Tuning an antibody against a polyketide synthase

The target is a polyketide synthase sequence, possibly a single domain, from the Rhizobium/Agrobacterium group. The binder is an antibody Fv, numbered sequentially along each chain. Nothing here is measured: every structure and effect is a prediction.

Target: MSDVQTKFSYAEAKTWLVEKFAYKLSVPASEIDVNKIFTDFGLDSTETLVLAGEMEQWLGFELPPTAMWYHPTIEKLANYLVEAKDLFEKGEL

Starting design: VH: QVQLVQSGAEVKKPGASVKVSCKASGYTFIDYDMVWVRQAPGQGLEWMGDLLPDYGIAFYSENFKGRVTMTRDTSTSTVYMELSSLRSEDTAVYYCARDVSPDTPFSHWGQGTLVTVSS VL: DIQMTQSPSSLSASVGDRVTITCQASQDIRKYLSWYQQKPGKAPKLLIYYAKNLKDGVPSRFSGSGSGQDYTLTISSLQPEDFATYYCLQHYSITHTFGQGTKLEIK

The two are predicted to dock like this:
């Protein structure tokens, strides 16, 4: 219910992703390159699935399974999450 | 308005390669994927792969077993599809299309490029 | 890969008829299905995206429905210009898959 009424911005999505990657990699957030392709960060497939699940829990809705493939950097994914939220609210995600 | 203009028809011999271009205009080139789809004479549509032009990352159909390479030139807003080790069954019309996943997949199409592989 | 089975392969109908074309996916594709119209010698044209949304400029006689594995394109009152081959496409997975096509003949 709250996820349908929740608004967030690109900046909030980007910050959430930066903090999640920093945590998973055990580095300061300032070391996270938002333009780096996800496969170059060195997360294994299990860590990637966990991140995707945490992201969907934070959003309150499911994403297309291809989302991180088609939006393969933090910057691109954050932009997409704003669009995805709008589409979800319209019943189009 | 979105336009995708493809290079002209090609005639090739078996074993050769072909490189088809697709020039995009009317939108921000790096923001949208470009897909390649082919259609053999009298047959249906076959997806070949997607190119993400911002990073030059491509995803290919396994049906081509590494014979396809997709590249781009961001300075000319052009995507290229190269198919190597051509066979007679590669005779087809090759289309580029803009993919606005997940919303409007393959929303705009090029005019098609006929590639004929003589056997 | 996700297989898309399109039915029928071909069909003949009269102007004014209601026509339905179906696509069945080998697994749930969560409405990530689109419909295309292709006339001879032309590139395909997007009609319907996300199973039910009509692309701008497409006549309202076209509609899409379905969920899960089963999807339908409907033409409510067939017109002469609807003679074409129709394709569905799933884009739920990285590997995109077209149905084999339905050739619609008028008269």
């Amino acid at each position: 219910m709250s996820d349908v009424q929740t608004k967030f911005s690109y900046a909030e999505a980007k910050t959430w992703l930066v903090e999640k990657f920093a945590y998973k990699l055990s580095v300061p957030a300032s070391e996270i390159d938002v333009n780096k392709i996800f496969t170059d960060f060195g997360l294994d497939s299990t860590e990637t699935l966990v991140l995707a699940g945490e992201m969907e829990q934070w959003l309150g809705f499911e994403l297309p399974p291809t989302a991180m493939w088609y939006h393969p950097t933090i910057e691109k994914l954050a932009n997409y999450l704003v669009e995805a939220k709008d589409l979800f609210e319209k019943g189009e995600l | 308005q979105v336009q995708l203009v493809q290079s002209g028809a090609e005639v090739k011999k078996p074993g050769a390669s072909v490189k088809v271009s697709c020039k995009a205009s009317g939108y921000t080139f790096i923001d949208y994927d470009m897909v390649w789809v082919r259609q053999a004479p009298g047959q249906g549509l076959e997806w070949m792969g997607d190119l993400l032009p911002d990073y030059g990352i491509a995803f290919y159909s396994e049906n081509f077993k590494g014979r396809v390479t997709m590249t781009r030139d961001t300075s000319t807003s052009t995507v290229y599809m190269e198919l190597s080790s051509l066979r007679s069954e590669d005779t087809a019309v090759y289309y580029c299309a803009r993919d606005v996943s997940p919303d409007t997949p393959f929303s705009h199409w090029g005019q098609g490029t006929l590639v004929t592989v003589s056997s | 890969d996700i297989q898309m089975t399109q039915s029928p392969s071909s069909l003949s109908a009269s102007v004014g008829d209601r026509v339905t074309i179906t696509c069945q996916a080998s697994q749930d594709i969560r409405k990530y299905l689109s419909w295309y119209q292709q006339k001879p010698g032309k590139a395909p044209k997007l009609l319907i995206y996300y199973a039910k949304n009509l692309k701008d400029g497409v006549p309202s006689r076209f509609s899409g429905s379905g969920s899960g594995q089963d999807y339908t394109l409907t033409i409510s009152s067939l017109q002469p210009e609807d003679f074409a081959t129709y394709y569905c496409l799933q884009h739920y997975s990285i590997t995109h898959t077209f149905g084999q096509g339905t050739k619609l003949e008028i008269k």

The antibody sits over a patch of helices and loops. Heavy CDR-H2 covers the target's Ile37, Trp69, Tyr70, Pro72, Thr73 and Lys76, while CDR-H3 reaches Tyr70 and Tyr80. The light chain meets the target from Glu62 to Thr66, at Trp69 and Tyr70, and at the terminal Glu92 and Leu93. This is the first working design. Below, antibody residues are marked heavy or light; the others are the target's.

Problem: Light Arg30 forms a salt bridge with Glu62 and hydrogen-bonds to the Leu63 backbone. Light Ile94 rests on Thr66, Trp69 and Tyr70. What follows from mutating light arginine 30 to lysine and light isoleucine 94 to tyrosine?

Solution: The calculation strongly disfavors this candidate and cannot place it reliably. Lysine may miss arginine's hydrogen bonding, or tyrosine may be too bulky.

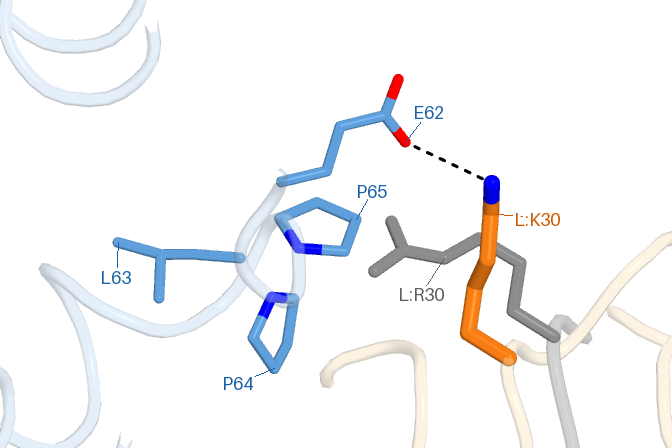
Light arginine 30 to lysine near Glu62 and Leu63, with the old side chain gray, the new orange and target residues blue. Here and below, any dashes link polar atoms that lie close in one sampled model; the text counts only contacts that most of the models share.

Problem: Heavy Asp33 grazes Tyr70, and light Tyr92 lies against Pro65. How do heavy aspartate 33 to glutamate and light tyrosine 92 to phenylalanine fare?

Solution: The pair is predicted to be neutral, so the working design stays. Heavy Glu33 packs against Tyr70, and light Phe92 still covers Pro65, suggesting the hydroxyl is dispensable.

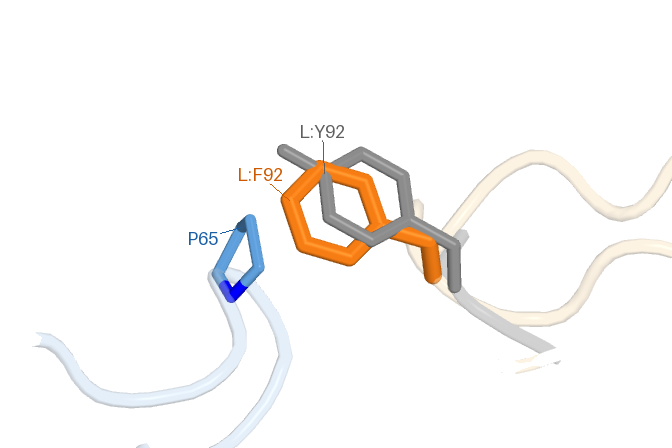
Light tyrosine 92 to phenylalanine beside Pro65.

Problem: Light Arg30 holds Glu62 and Leu63, while light Tyr32 touches Pro64 and Leu93. What about light arginine 30 to phenylalanine with light tyrosine 32 to phenylalanine?

Solution: The modelled interaction gets weaker, and the pose is uncertain. Phenylalanine cannot form a salt bridge, a plausible cost, though either mutation could contribute.

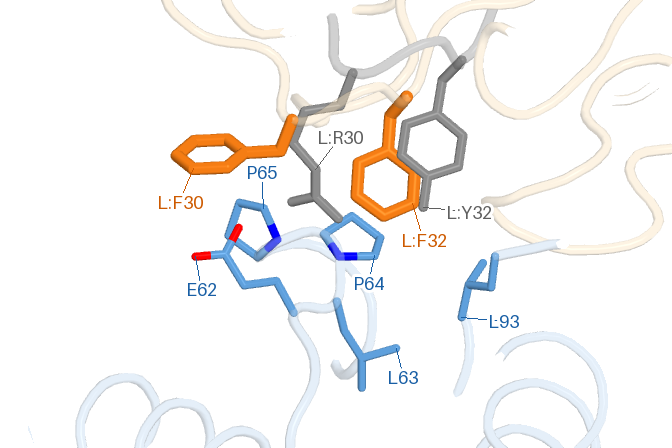
Light arginine 30 and tyrosine 32, each to phenylalanine, near Glu62, Pro64 and Leu93.

Problem: Heavy Pro102 leans on Tyr80, and light Tyr92 on Pro65. What happens with heavy proline 102 to tyrosine and light tyrosine 92 to arginine?

Solution: This candidate is predicted to bind much more weakly, with no dependable pose. A large ring may crowd CDR-H3, or arginine may cover Pro65 poorly.

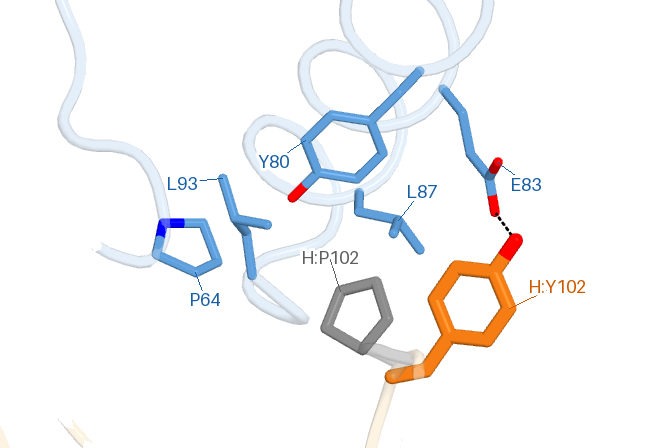
Heavy proline 102 to tyrosine near Pro64, Tyr80 and Leu87.

Problem: Light Tyr92 and light Ile94 together span Pro65, Thr66, Trp69 and Tyr70. How does the complex respond to light tyrosine 92 to serine and light isoleucine 94 to valine?

Solution: The mutations are predicted to destabilize it greatly, leaving its geometry unresolved. Losing the ring over Pro65 is a possible cause.

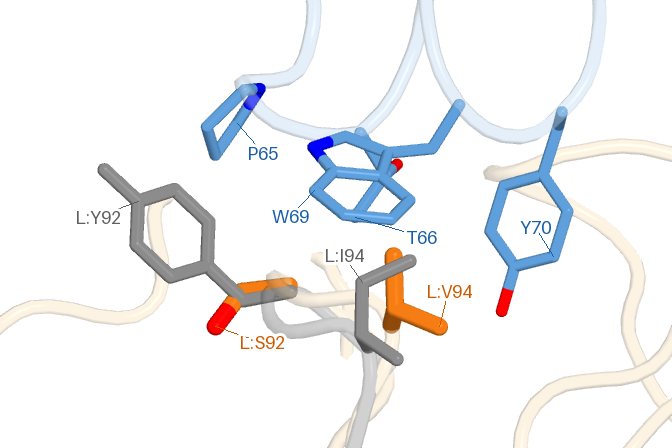
Light tyrosine 92 to serine and isoleucine 94 to valine, overlaid on the working design's pose near Pro65 and Trp69.

Problem: Heavy Leu52 nestles against Tyr70 and Pro72, and light Asn53 brushes Glu92. What do heavy leucine 52 to phenylalanine and light asparagine 53 to glycine do?

Solution: Together they are predicted to be highly deleterious, and no trustworthy pose emerges. Phenylalanine might not fit leucine's space, or glycine might loosen CDR-L2.

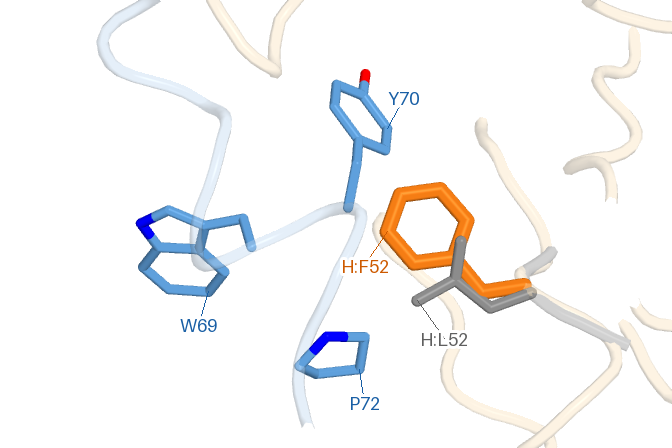
Heavy leucine 52 to phenylalanine, overlaid on the working design's pose near Tyr70 and Pro72.

Problem: Light Tyr32 meets Pro64 and Leu93; light Ile94 meets Thr66, Trp69 and Tyr70. What comes of light tyrosine 32 to phenylalanine with light isoleucine 94 to glycine?

Solution: The modelled interaction gets far weaker, with the placement in doubt. Glycine offers Trp69 no side chain, though the lost hydroxyl may also matter.

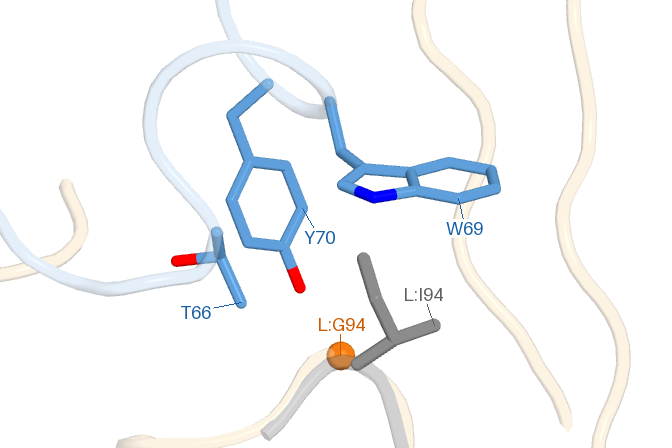
Light isoleucine 94 to glycine, overlaid on the working design's pose near Thr66, Trp69 and Tyr70.

Problem: Light Arg30 engages Glu62 and the Leu63 backbone. What is the effect of light arginine 30 to tyrosine alone?

Solution: It is strongly disfavored by the calculation, which finds no convincing pose. This isolates the position, suggesting that arginine's charged, hydrogen-bonding tip anchors this edge. The working design is still the starting one.

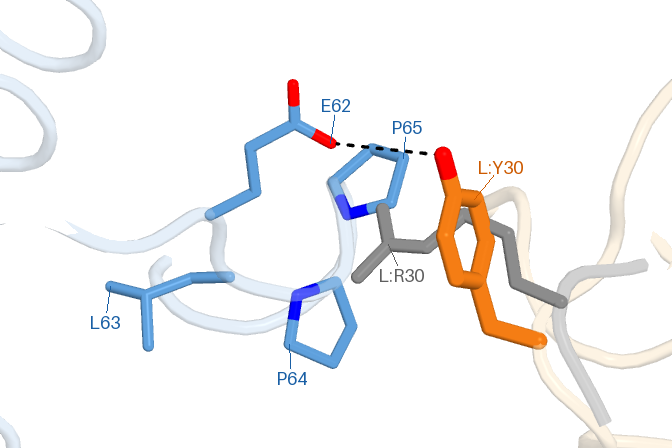
Light arginine 30 to tyrosine near Glu62 and Leu63.

Problem: Heavy Tyr55 lies on Ile37 and Thr73, and heavy Pro102 on Tyr80. How do heavy tyrosine 55 to phenylalanine and heavy proline 102 to isoleucine fare?

Solution: The candidate is predicted to bind more tightly and becomes the working design. Heavy Phe55 adds contact with Pro72 and Lys76, and heavy Ile102 with Pro64. Broader nonpolar packing, from either or both, probably outweighs two costs: light His96 loses its hydrogen bond to Tyr70, and heavy Asp103 now sits near the like-charged Glu92.

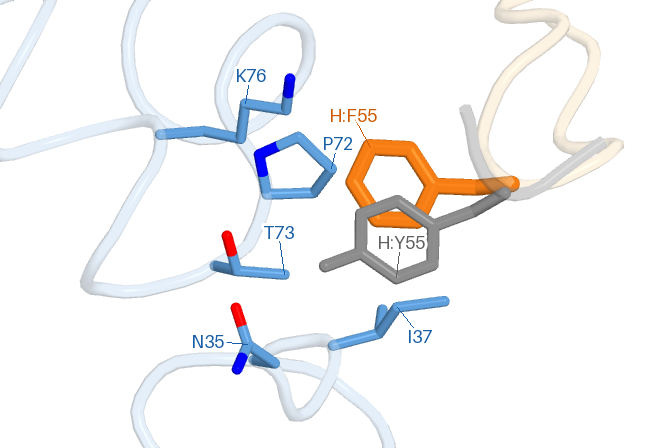
Heavy tyrosine 55 to phenylalanine among Ile37, Pro72, Thr73 and Lys76.

Problem: Heavy Asp50 touches and hydrogen-bonds to Tyr70, while light Ile94 now rests on Thr66 and Trp69. What about heavy aspartate 50 to asparagine with light isoleucine 94 to alanine?

Solution: Binding is predicted to be much weaker, with no reliable pose, and neither mutation is kept. Asparagine may accept Tyr70's hydrogen bond less well, or alanine may be too small.

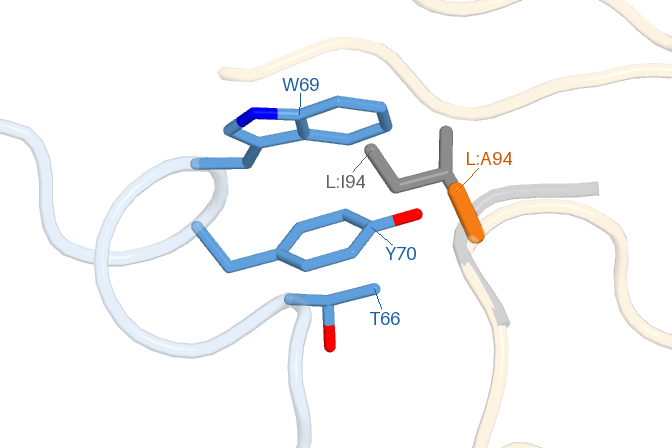
Light isoleucine 94 to alanine near Thr66, Trp69 and Tyr70.

Problem: Heavy Asp54 forms a salt bridge with Lys76, and light His96 only skims Tyr70. What follows from heavy aspartate 54 to glutamate and light histidine 96 to lysine?

Solution: The pair is predicted to stabilize the complex and joins the working design. Heavy Glu54 keeps the salt bridge, and light Lys96 restores a hydrogen bond to Tyr70. Longer side chains may reach these partners more easily, but the two effects cannot be separated.

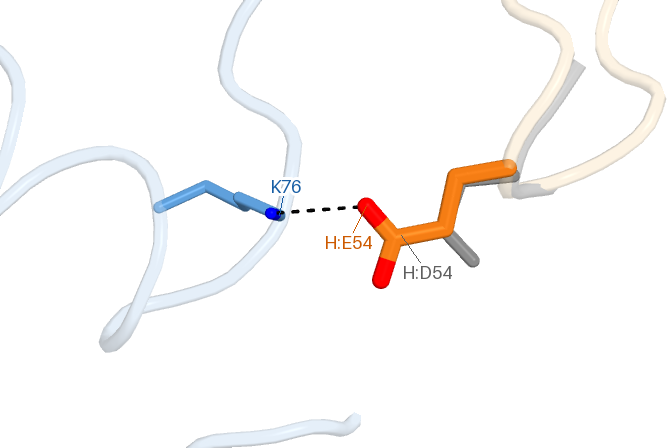
Heavy aspartate 54 to glutamate beside Lys76.

Problem: Light Ser93 makes glancing contact with Thr66. What does light serine 93 to aspartate do?

Solution: The modelled interaction is essentially unchanged, and serine stays. Aspartate remains just as peripheral, which probably explains this, although heavy Ile102 picks up Leu87.

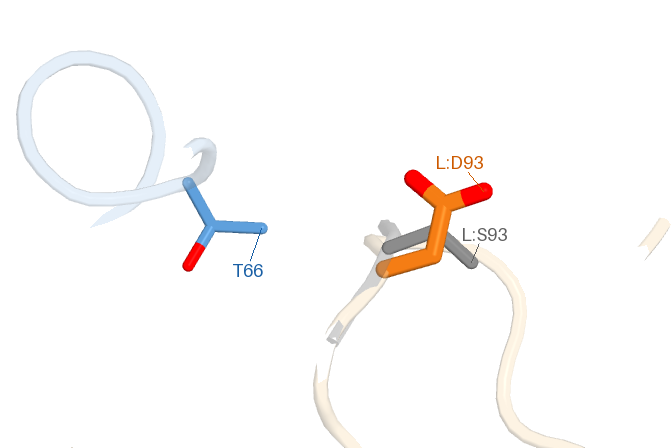
Light serine 93 to aspartate beside Thr66.

Problem: Heavy Asp103 lies close to Glu92, which is also negative. What happens with heavy aspartate 103 to tyrosine?

Solution: The mutation is predicted to be beneficial and enters the working design. Heavy Tyr103 packs against Pro64, Tyr80, Leu87 and Leu93 and hydrogen-bonds to Tyr80. Heavy Ile102 gains Thr66, Tyr70 and His71, while light Tyr50 loses Glu92 and its hydrogen bond to the Leu93 backbone. The gain likely comes from removing repulsion and covering a hydrophobic patch.

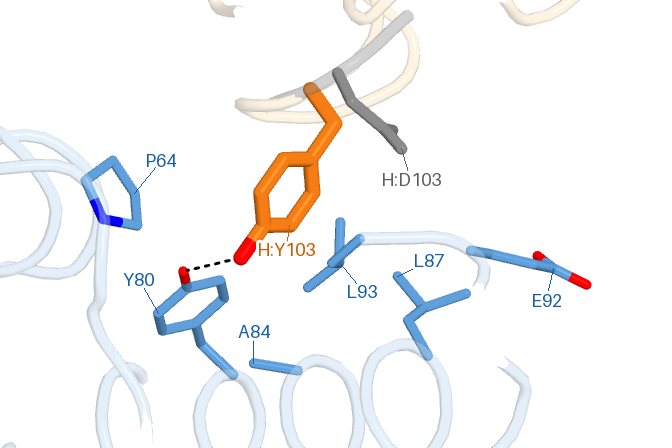
Heavy aspartate 103 to tyrosine among Pro64, Tyr80, Leu87, Glu92 and Leu93.

Problem: Light Ser93 grazes Thr66, and light Ile94 touches Thr66 and Trp69. How do light serine 93 to threonine and light isoleucine 94 to valine fare?

Solution: The calculation has no real preference, so the working design stands. Light Thr93 stays marginal, and light Val94 loses Thr66 but keeps Trp69, perhaps the more important partner.

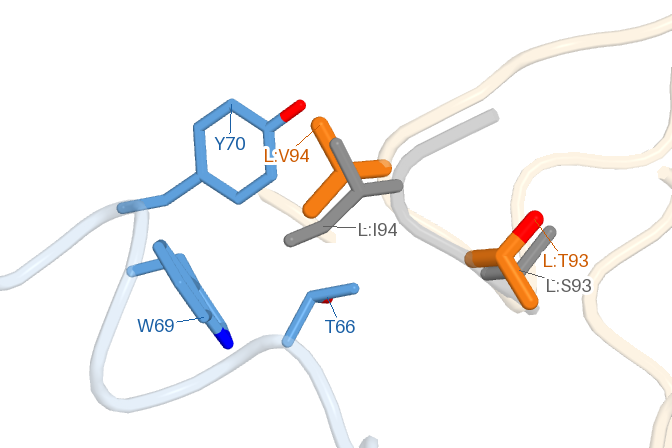
Light serine 93 to threonine and isoleucine 94 to valine near Thr66 and Trp69.

Problem: Heavy Asp33 sits at the fringe of Tyr70. What comes of heavy aspartate 33 to asparagine?

Solution: It is predicted to be neutral and is not adopted. Asparagine hardly reaches Tyr70 either, so the charge seems unimportant. Light Ile94 regains contact with Tyr70.

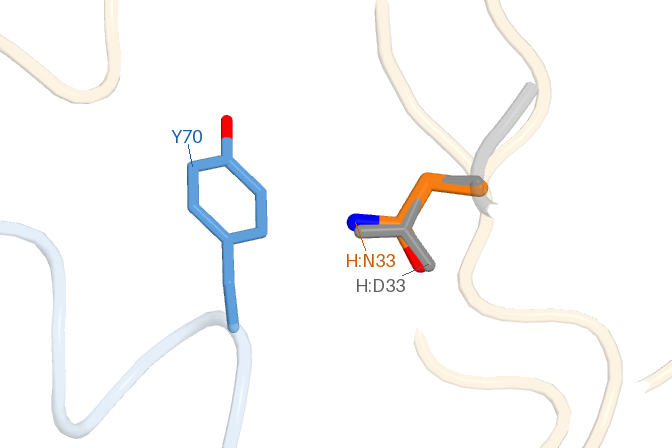
Heavy aspartate 33 to asparagine beside Tyr70.

Problem: Light Ile94 packs against Thr66 and Trp69. What does light isoleucine 94 to valine do alone?

Solution: Predicted binding barely moves, and isoleucine stays. Valine keeps both contacts, and light Tyr50 touches Glu92 again. This tolerance points toward light Ser92 as the problem in the earlier pairing, though the working design has since changed.

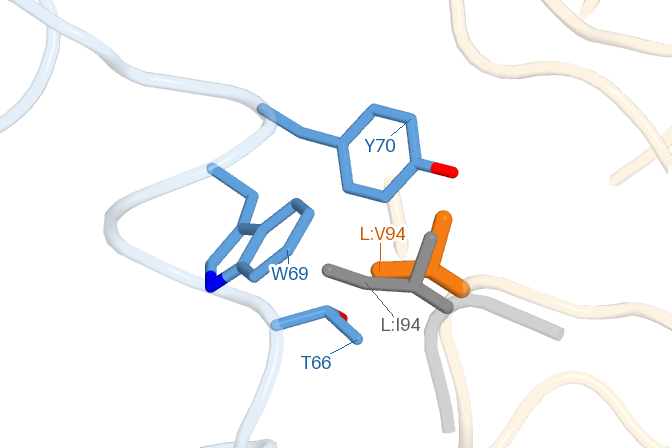
Light isoleucine 94 to valine near Thr66, Trp69 and Tyr70.

The best design overall carries heavy Glu54, Phe55, Ile102 and Tyr103 with light Lys96. It is predicted to bind much more tightly than the start, with a confidently modelled interface.

Final design: VH: QVQLVQSGAEVKKPGASVKVSCKASGYTFIDYDMVWVRQAPGQGLEWMGDLLPEFGIAFYSENFKGRVTMTRDTSTSTVYMELSSLRSEDTAVYYCARDVSIYTPFSHWGQGTLVTVSS VL: DIQMTQSPSSLSASVGDRVTITCQASQDIRKYLSWYQQKPGKAPKLLIYYAKNLKDGVPSRFSGSGSGQDYTLTISSLQPEDFATYYCLQHYSITKTFGQGTKLEIK

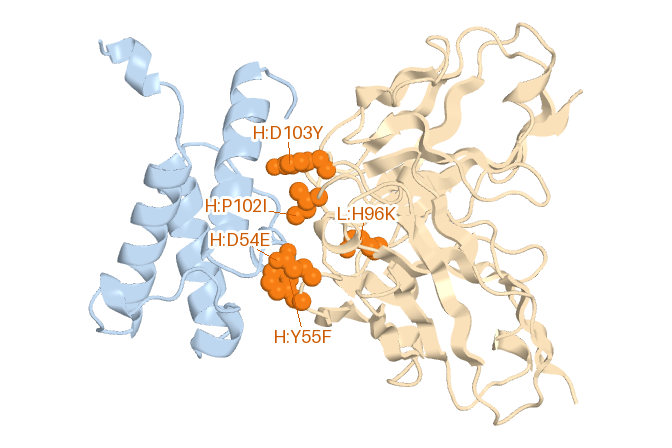
The final complex, with the target pale blue, the antibody pale orange and mutated side chains as orange spheres.

The predictions favor broad nonpolar packing held by polar anchors. Heavy Leu52, Phe55, Ile57 and Phe59 cover the target's Ile37, Trp69, Tyr70 and Pro72, while heavy Ile102 and Tyr103 cover the surface around Pro64 and Tyr80. The light chain does best with aromatic rings at 32, 50 and 92 and a branched aliphatic residue at 94. The favored anchors are light Arg30 for Glu62 and the Leu63 backbone, an acid at heavy 54 for Lys76, and heavy Asp50 with light Lys96 for Tyr70. Heavy 33 and light 93 tolerate the substitutions tried.

The predictions argue against replacing light Arg30 or leaving an acid at heavy 103 near the target's Glu92. On weaker evidence from paired mutations, they also discourage large rings at heavy 52 or 102, asparagine at heavy 50, losing the ring at light 92, and very small or bulky residues at light 94.